The target is an F5/8 type C domain-containing protein from Chytriomycetaceae.

Target sequence: MASIISSDVKIKVSSTLNKDSKSFGKQYLTDGDLETCWNSDQGTSQWIIAEFPRSVSPSQVVLMFQGGFTSSQVLVFSAPSPLASSSPDWTQLTQLYPEDSNKLQTFDVASSAASAVRSLKFVFTECSDTYGRIVVYKLDVLGAAVE

Starting minibinder: MTEFRASKDAEKRRTFFASVISDDEDAALRAIDEIAEEFNAEITILQILEDENGILRFMIQIKRLN

The predicted pose of the binder on its target:
């Protein structure tokens, strides 16, 4: 079981703090540097989408937040193709319950529908920050490629 | 009232993010100066938001100099 987040996976985010992608952009979610982070802006609907260039079978999700800018519930959705964030066609795989801390946290994806995935969406539904700001140092997904 | 919020495990990092919450802007800015001294740090105010009750919430980045 290895990371399926490769350099050819396309990452999209709901927002970036002050629209400052150079400082806080989505590239810092997957760059392997735990000192850099994606910071969302304020809002009630914060999300990350990962689009895979081939079908994958996710097994685990890895998240590292900045404590105080976390979410105590993360909904995980999948799709067999790229979708817009607002699409009704996302299938919910699971729910995650992160701790409000800076720890690297690993969560199992427990769903038989987690095969032949081309897109994942992570929705941060219970933000600890009053204004819905999320800070993530790392997002990773462990699993296998599917032919 | 002026309040500094950071997770305790964040304080071990060279650079981290935190909040200052206050009903008084001048008190918040003084608290930020005190935080800079306490951590021997450069502080950048990234965002200031105000709710319907006049409570200000500062998002700050703290970068230790040592």

All structures and binding effects described here come from computer prediction, not laboratory measurement.

## Round 1: L49->W and D51->L

The model suggests that L49->W with D51->L leaves affinity lower than before. Both sit on the binder's third strand. L49 rests against the target's Q42 and Y131, while tryptophan keeps only Q42. Position 51 trades a backbone hydrogen bond to Y131 for a nonpolar contact. The large indole may fit poorly here, and the starting design remains the parent.

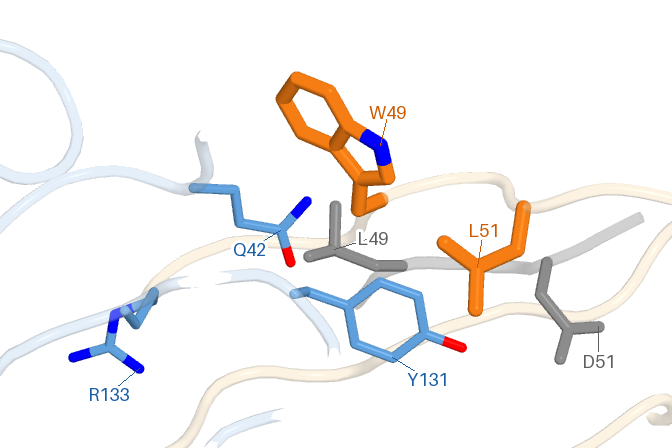
L49->W and D51->L near the target's Q42, Y131 and R133, with old side chains gray, new ones orange and target residues blue. Each close-up shows one of several predicted models, with close polar atoms joined by dashes; a bond that most other predictions lack is treated as absent in the text.

## Round 2: R13->A and F16->L

Under R13->A and F16->L, predicted affinity goes down. From a binder loop, R13 forms a salt bridge with the target's E35, hydrogen bonds to the backbone of L34 and leans on Y137. Alanine has neither the reach nor the charge for this. Position 16 only grazes the target with either side chain, so losing the arginine is the likelier cause.

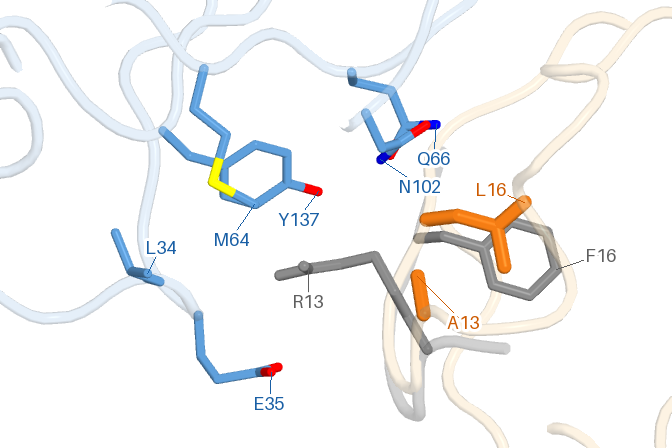
R13->A and F16->L with the target's L34, E35, Q66 and Y137.

## Round 3: E50->Y and D51->L

No effect on affinity is expected from E50->Y with D51->L. The binder's E50 only brushes the target's Y131, and tyrosine finds no lasting partner. L51 again replaces the backbone hydrogen bond with a nonpolar contact. That this pair is tolerated hints that tryptophan was the trouble in round 1. The parent stays unchanged.

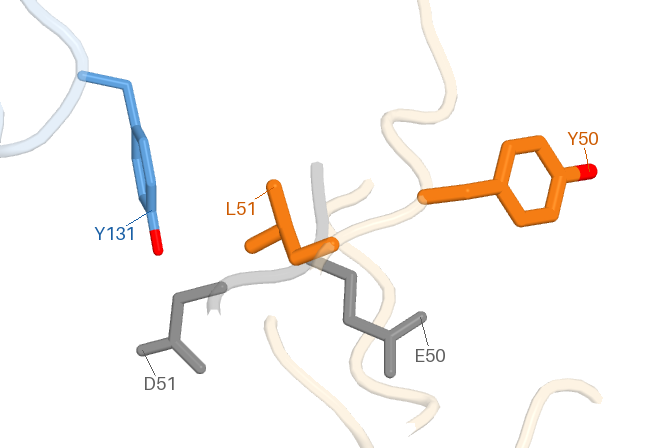
E50->Y and D51->L beside the target's Y131.

## Round 4: L49->E and I55->V

Set against the parent, the L49->E and I55->V variant comes out behind in predicted affinity. The model cannot place it reliably, so there are no new contacts to read. I55, on the binder's fourth strand, was marginal to the interface. More plausibly, a charged glutamate is a poor substitute for leucine against the target's Q42 and Y131.

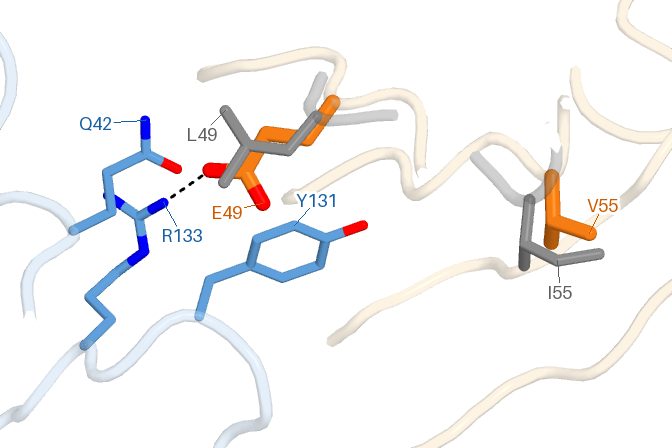
L49->E and I55->V near the target's Q42, Y131 and R133.

## Round 5: L46->E and R57->Q

The model suggests that L46->E with R57->Q leaves affinity far higher than before. On the third strand, E46 keeps leucine's backbone hydrogen bond to the target's N18 and its contact with F24, but lets go of L17. On the fourth, Q57 preserves arginine's hydrogen bond to T130 and contact with Y131, and adds a hydrogen bond to R133.

Replacing a positive charge near the target's R133 with a neutral hydrogen bond partner may relieve repulsion, though either mutation could be contributing. This variant becomes the parent.

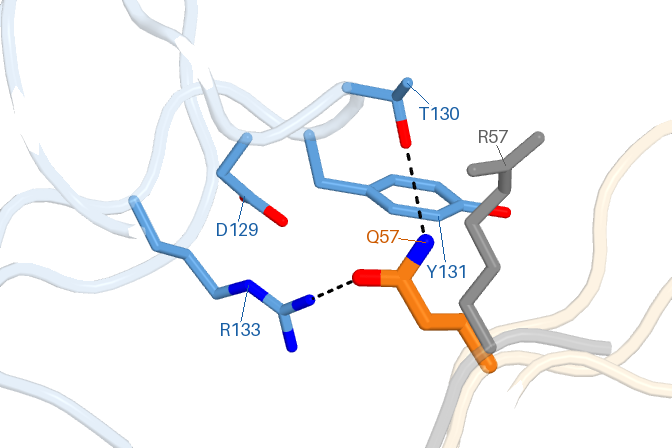
R57->Q among the target's D129, T130, Y131 and R133.

## Round 6: T15->K and F16->Q

With T15->K and F16->Q, computed affinity goes down. Both positions lie on the binder's second strand, at the fringe of the interface. K15 gains a hydrogen bond to the backbone of the target's E35, while Q16 stays as peripheral as phenylalanine. Meanwhile, the binder's R13 loses its salt bridge to E35, which may cost more than the new bond returns.

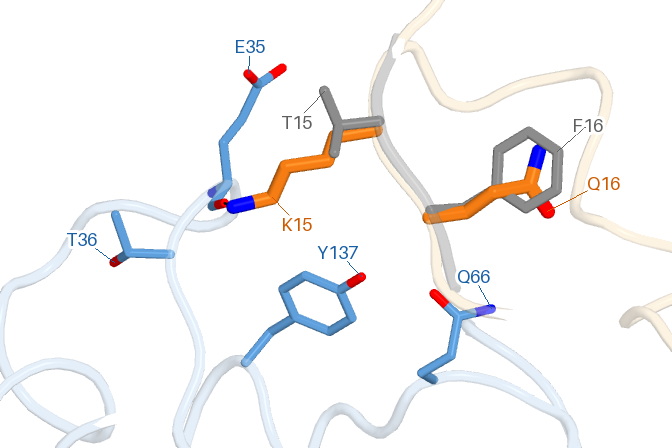
T15->K and F16->Q near the target's E35, Q66 and Y137.

## Round 7: R13->L and S19->A

The predicted effect of R13->L with S19->A is strongly detrimental. No dependable binding arrangement emerges. The binder's S19 had only skimmed the target's F69 and R133, so suspicion falls mainly on position 13. Leucine offers nonpolar bulk, but cannot pair with the target's E35 or donate a side-chain hydrogen bond to L34.

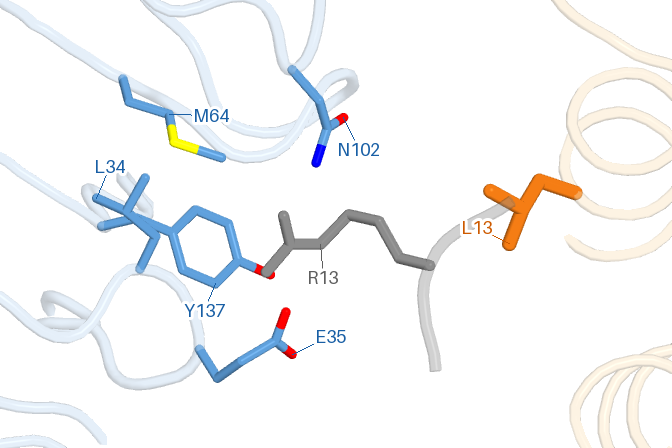
R13->L, laid onto the parent's pose, with the target's L34, E35 and Y137.

## Round 8: D9->E and T15->V

In predicted affinity, the D9->E and T15->V variant falls behind the parent. D9, in the binder's first helix, nestles against the target's S101 and N102 and hydrogen bonds to the N102 backbone. Glutamate keeps the charge but makes only glancing contact, perhaps because it is too long. V15 stays peripheral, and the binder's R13 again loses its salt bridge to E35. Either loss could matter.

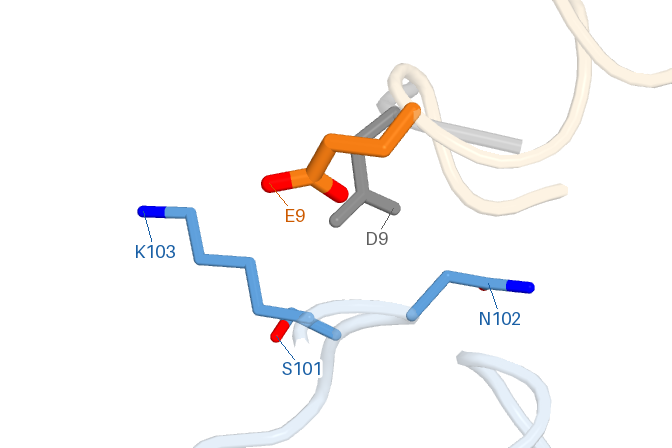
D9->E beside the target's S101, N102 and K103.

## Round 9: S19->L and Q57->D

The model suggests that S19->L with Q57->D raises affinity. On the second strand, L19 settles against the target's F69, which serine hardly reached. D57 gives up the hydrogen bond to T130, stays against Y131 and forms a salt bridge with R133, although it also sits near the like-charged D129. The binder's A10 picks up a contact with Q66.

Leucine suits an aromatic neighbor and aspartate suits an arginine, so both may help. The pair is carried forward in the new parent.

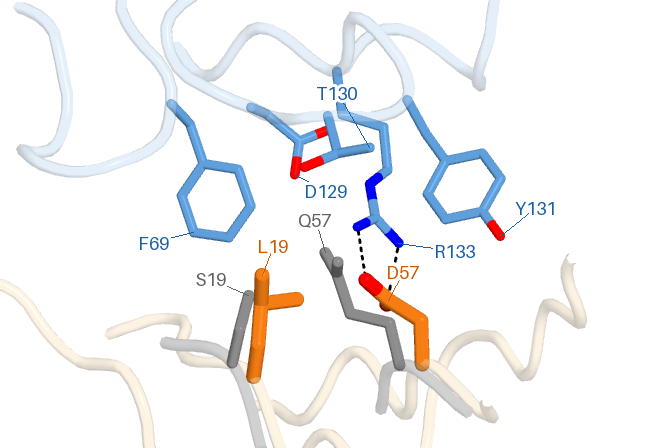
S19->L and Q57->D with the target's F69, D129, Y131 and R133.

## Round 10: Q47->N and M59->V

Under Q47->N and M59->V, predicted affinity drops sharply. The binder's Q47 hydrogen bonds to the target's D41 and R133. The shorter asparagine stays against L17 but bonds to N18 instead. On the neighboring strand, M59 spans the target's L17, F69 and R133, whereas valine reaches only R133. Both positions appear to need their length, though their shares of the loss cannot be separated.

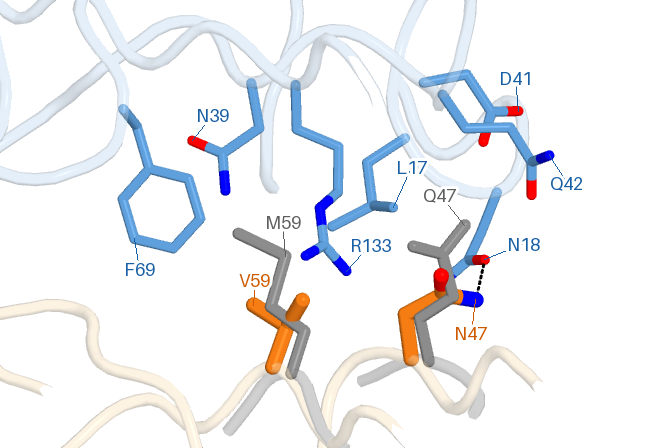
Q47->N and M59->V among the target's L17, N18, D41, F69 and R133.

## Round 11: R5->Q and L49->R

The expected effect of R5->Q with L49->R on affinity is detrimental. On the binder's first strand, position 5 loses a faint contact with the target's T130. R49 retains leucine's contacts with Q42 and Y131 and even adds a hydrogen bond to Q42, so the contacts do not explain the decline. Positive charge near the target's R133 is one possible cost.

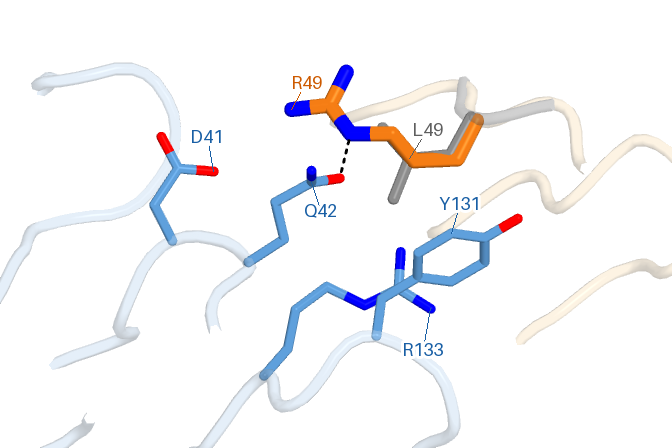
L49->R near the target's Q42, Y131 and R133.

## Round 12: S7->L and R13->S

The S7->L and R13->S variant comes out behind the parent in modelled affinity. In a binder loop, L7 keeps serine's contact with the target's G67 and adds D100. S13, however, loses arginine's hold on L34, E35 and Y137, and the binder's first helix sheds contacts with N102 and Q66. A small polar residue seems no more able to replace R13 than alanine was.

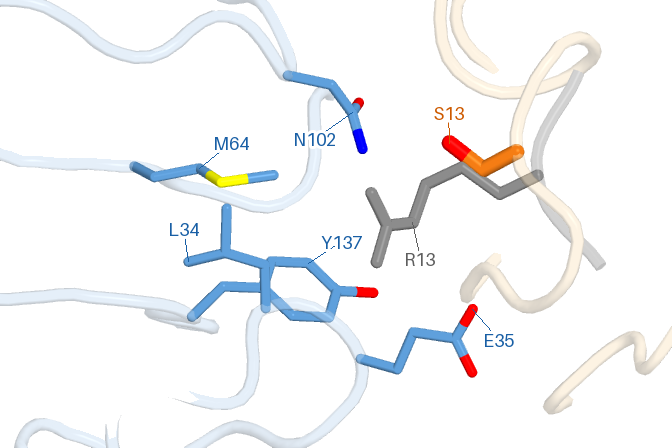
R13->S with the target's L34, E35, N102 and Y137.

## Round 13: F17->A and M59->R

The model suggests that F17->A with M59->R leaves affinity far lower, and it finds no convincing placement for the binder. In the parent, F17 reaches from the second strand into a site lined by the target's F24, C37, N39, Q66 and V135. Alanine would leave that space largely empty, while arginine at 59 would bring positive charge up to the target's R133. Either could be damaging.

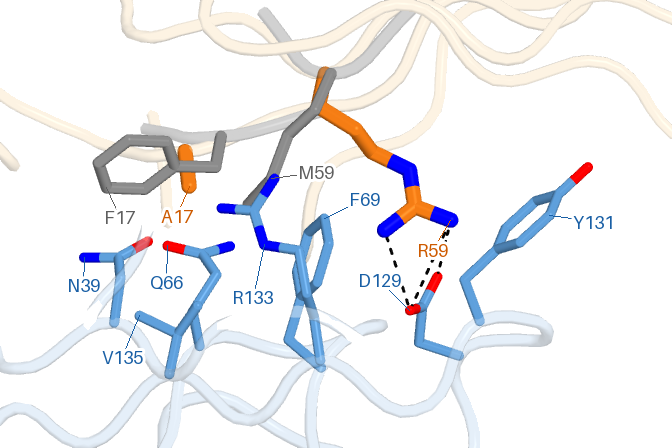
F17->A and M59->R near the target's N39, Q66, F69, R133 and V135.

## Round 14: S7->R and F17->T

Under S7->R and F17->T, predicted affinity goes down. R7 stays against the target's G67 and gains a salt bridge and a hydrogen bond with D100. T17 keeps the backbone hydrogen bond to Q66 and touches F69, but loses F24, C37, N39 and V135. The new charge pair apparently cannot make up for the missing ring.

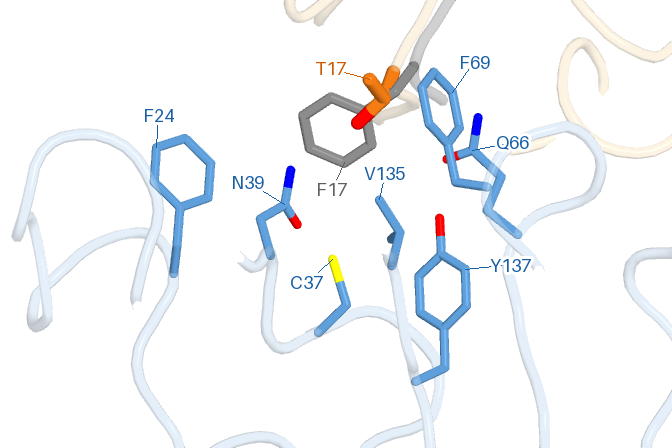
F17->T among the target's F24, C37, N39, Q66, F69 and V135.

## Round 15: S7->N and D57->Y

The computed effect of S7->N with D57->Y is strongly detrimental. N7 touches the target's G67 just as serine did, though the binder's D9 loses some contact with N102. Y57 still lies against Y131 but cannot form the salt bridge with R133. That loss, perhaps compounded by tyrosine's bulk, is the more likely explanation.

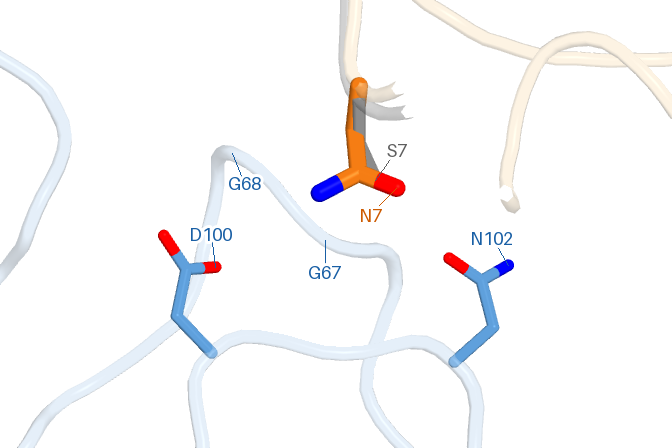
S7->N near the target's G67, D100 and N102.

## Round 16: F17->L and L19->I

Compared with the parent, the F17->L and L19->I variant comes out far behind in predicted affinity. I19 preserves the contact with the target's F69. Leucine at binder position 17 keeps V135 and the backbone bond to Q66, but no longer meets F24, C37 or N39. Hydrophobicity alone seems insufficient here, although isoleucine's different branching may also contribute.

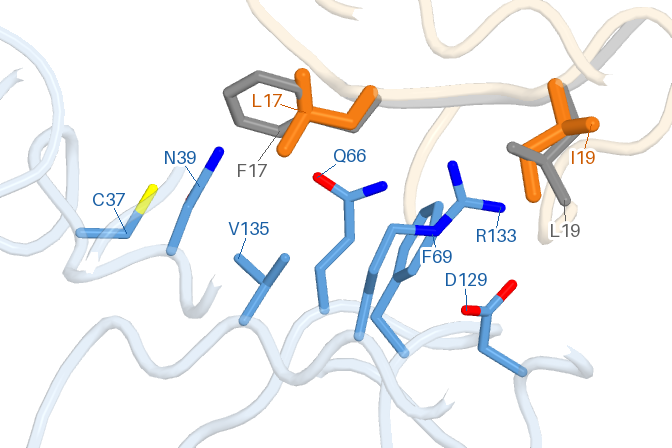
F17->L and L19->I with the target's C37, N39, Q66, F69 and V135.

## Round 17: A18->I and Q47->I

The model suggests that A18->I with Q47->I leaves affinity much lower than before. Binder position 18 goes from slight contact with the target's Q66 and F69 to none that persists. I47 still touches the target's L17 but has no amide for bonding to D41 and R133, and the binder's M59 also slips off R133. As in round 10, losing glutamine's polar reach is a plausible cause.

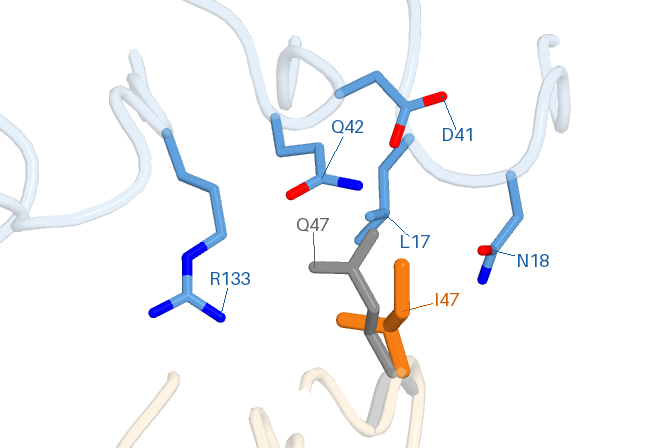
Q47->I among the target's L17, D41 and R133.

## What this target wants

The best design is the one from round 9. It differs from the start by S19->L, L46->E and R57->D, and is predicted to bind far better, with a confidently modelled interface.

Final sequence: MTEFRASKDAEKRRTFFALVISDDEDAALRAIDEIAEEFNAEITIEQILEDENGILDFMIQIKRLN

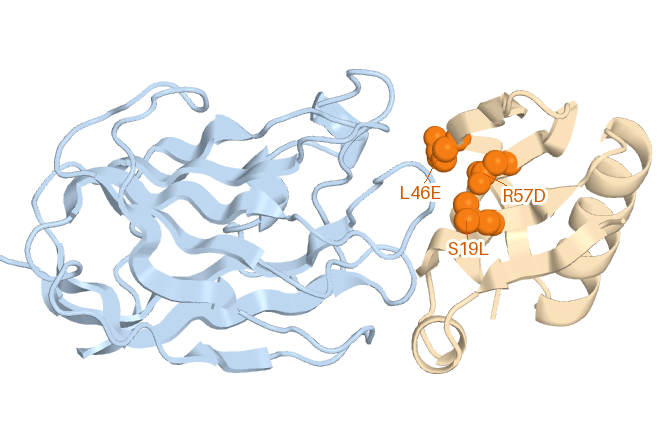
The final complex, with the target pale blue, the binder pale orange and the side chains that differ from the start as orange spheres.

The predictions favor phenylalanine at binder position 17, filling the site around the target's F24, C37 and V135, and arginine at 13, reaching L34 and E35. Around the target's R133, they favor glutamine at 47 for hydrogen bonds, a long nonpolar methionine at 59 and aspartate at 57 for a salt bridge. The preferred supporting residues are leucine at 19 against F69, leucine at 49 against Q42 and Y131, a short aspartate at 9 by N102, and glutamate at 46 by N18 and F24. Positions 50 and 51 look more forgiving.

Because mutations came in pairs, these individual preferences are inferences. On that basis, the predictions argue against shrinking F17, Q47 or M59, removing R13 or disturbing its salt bridge, placing positive charge near the target's R133, and putting bulky aromatics at 49 or 57. New contacts at the rim are not expected to repay the loss of a central one.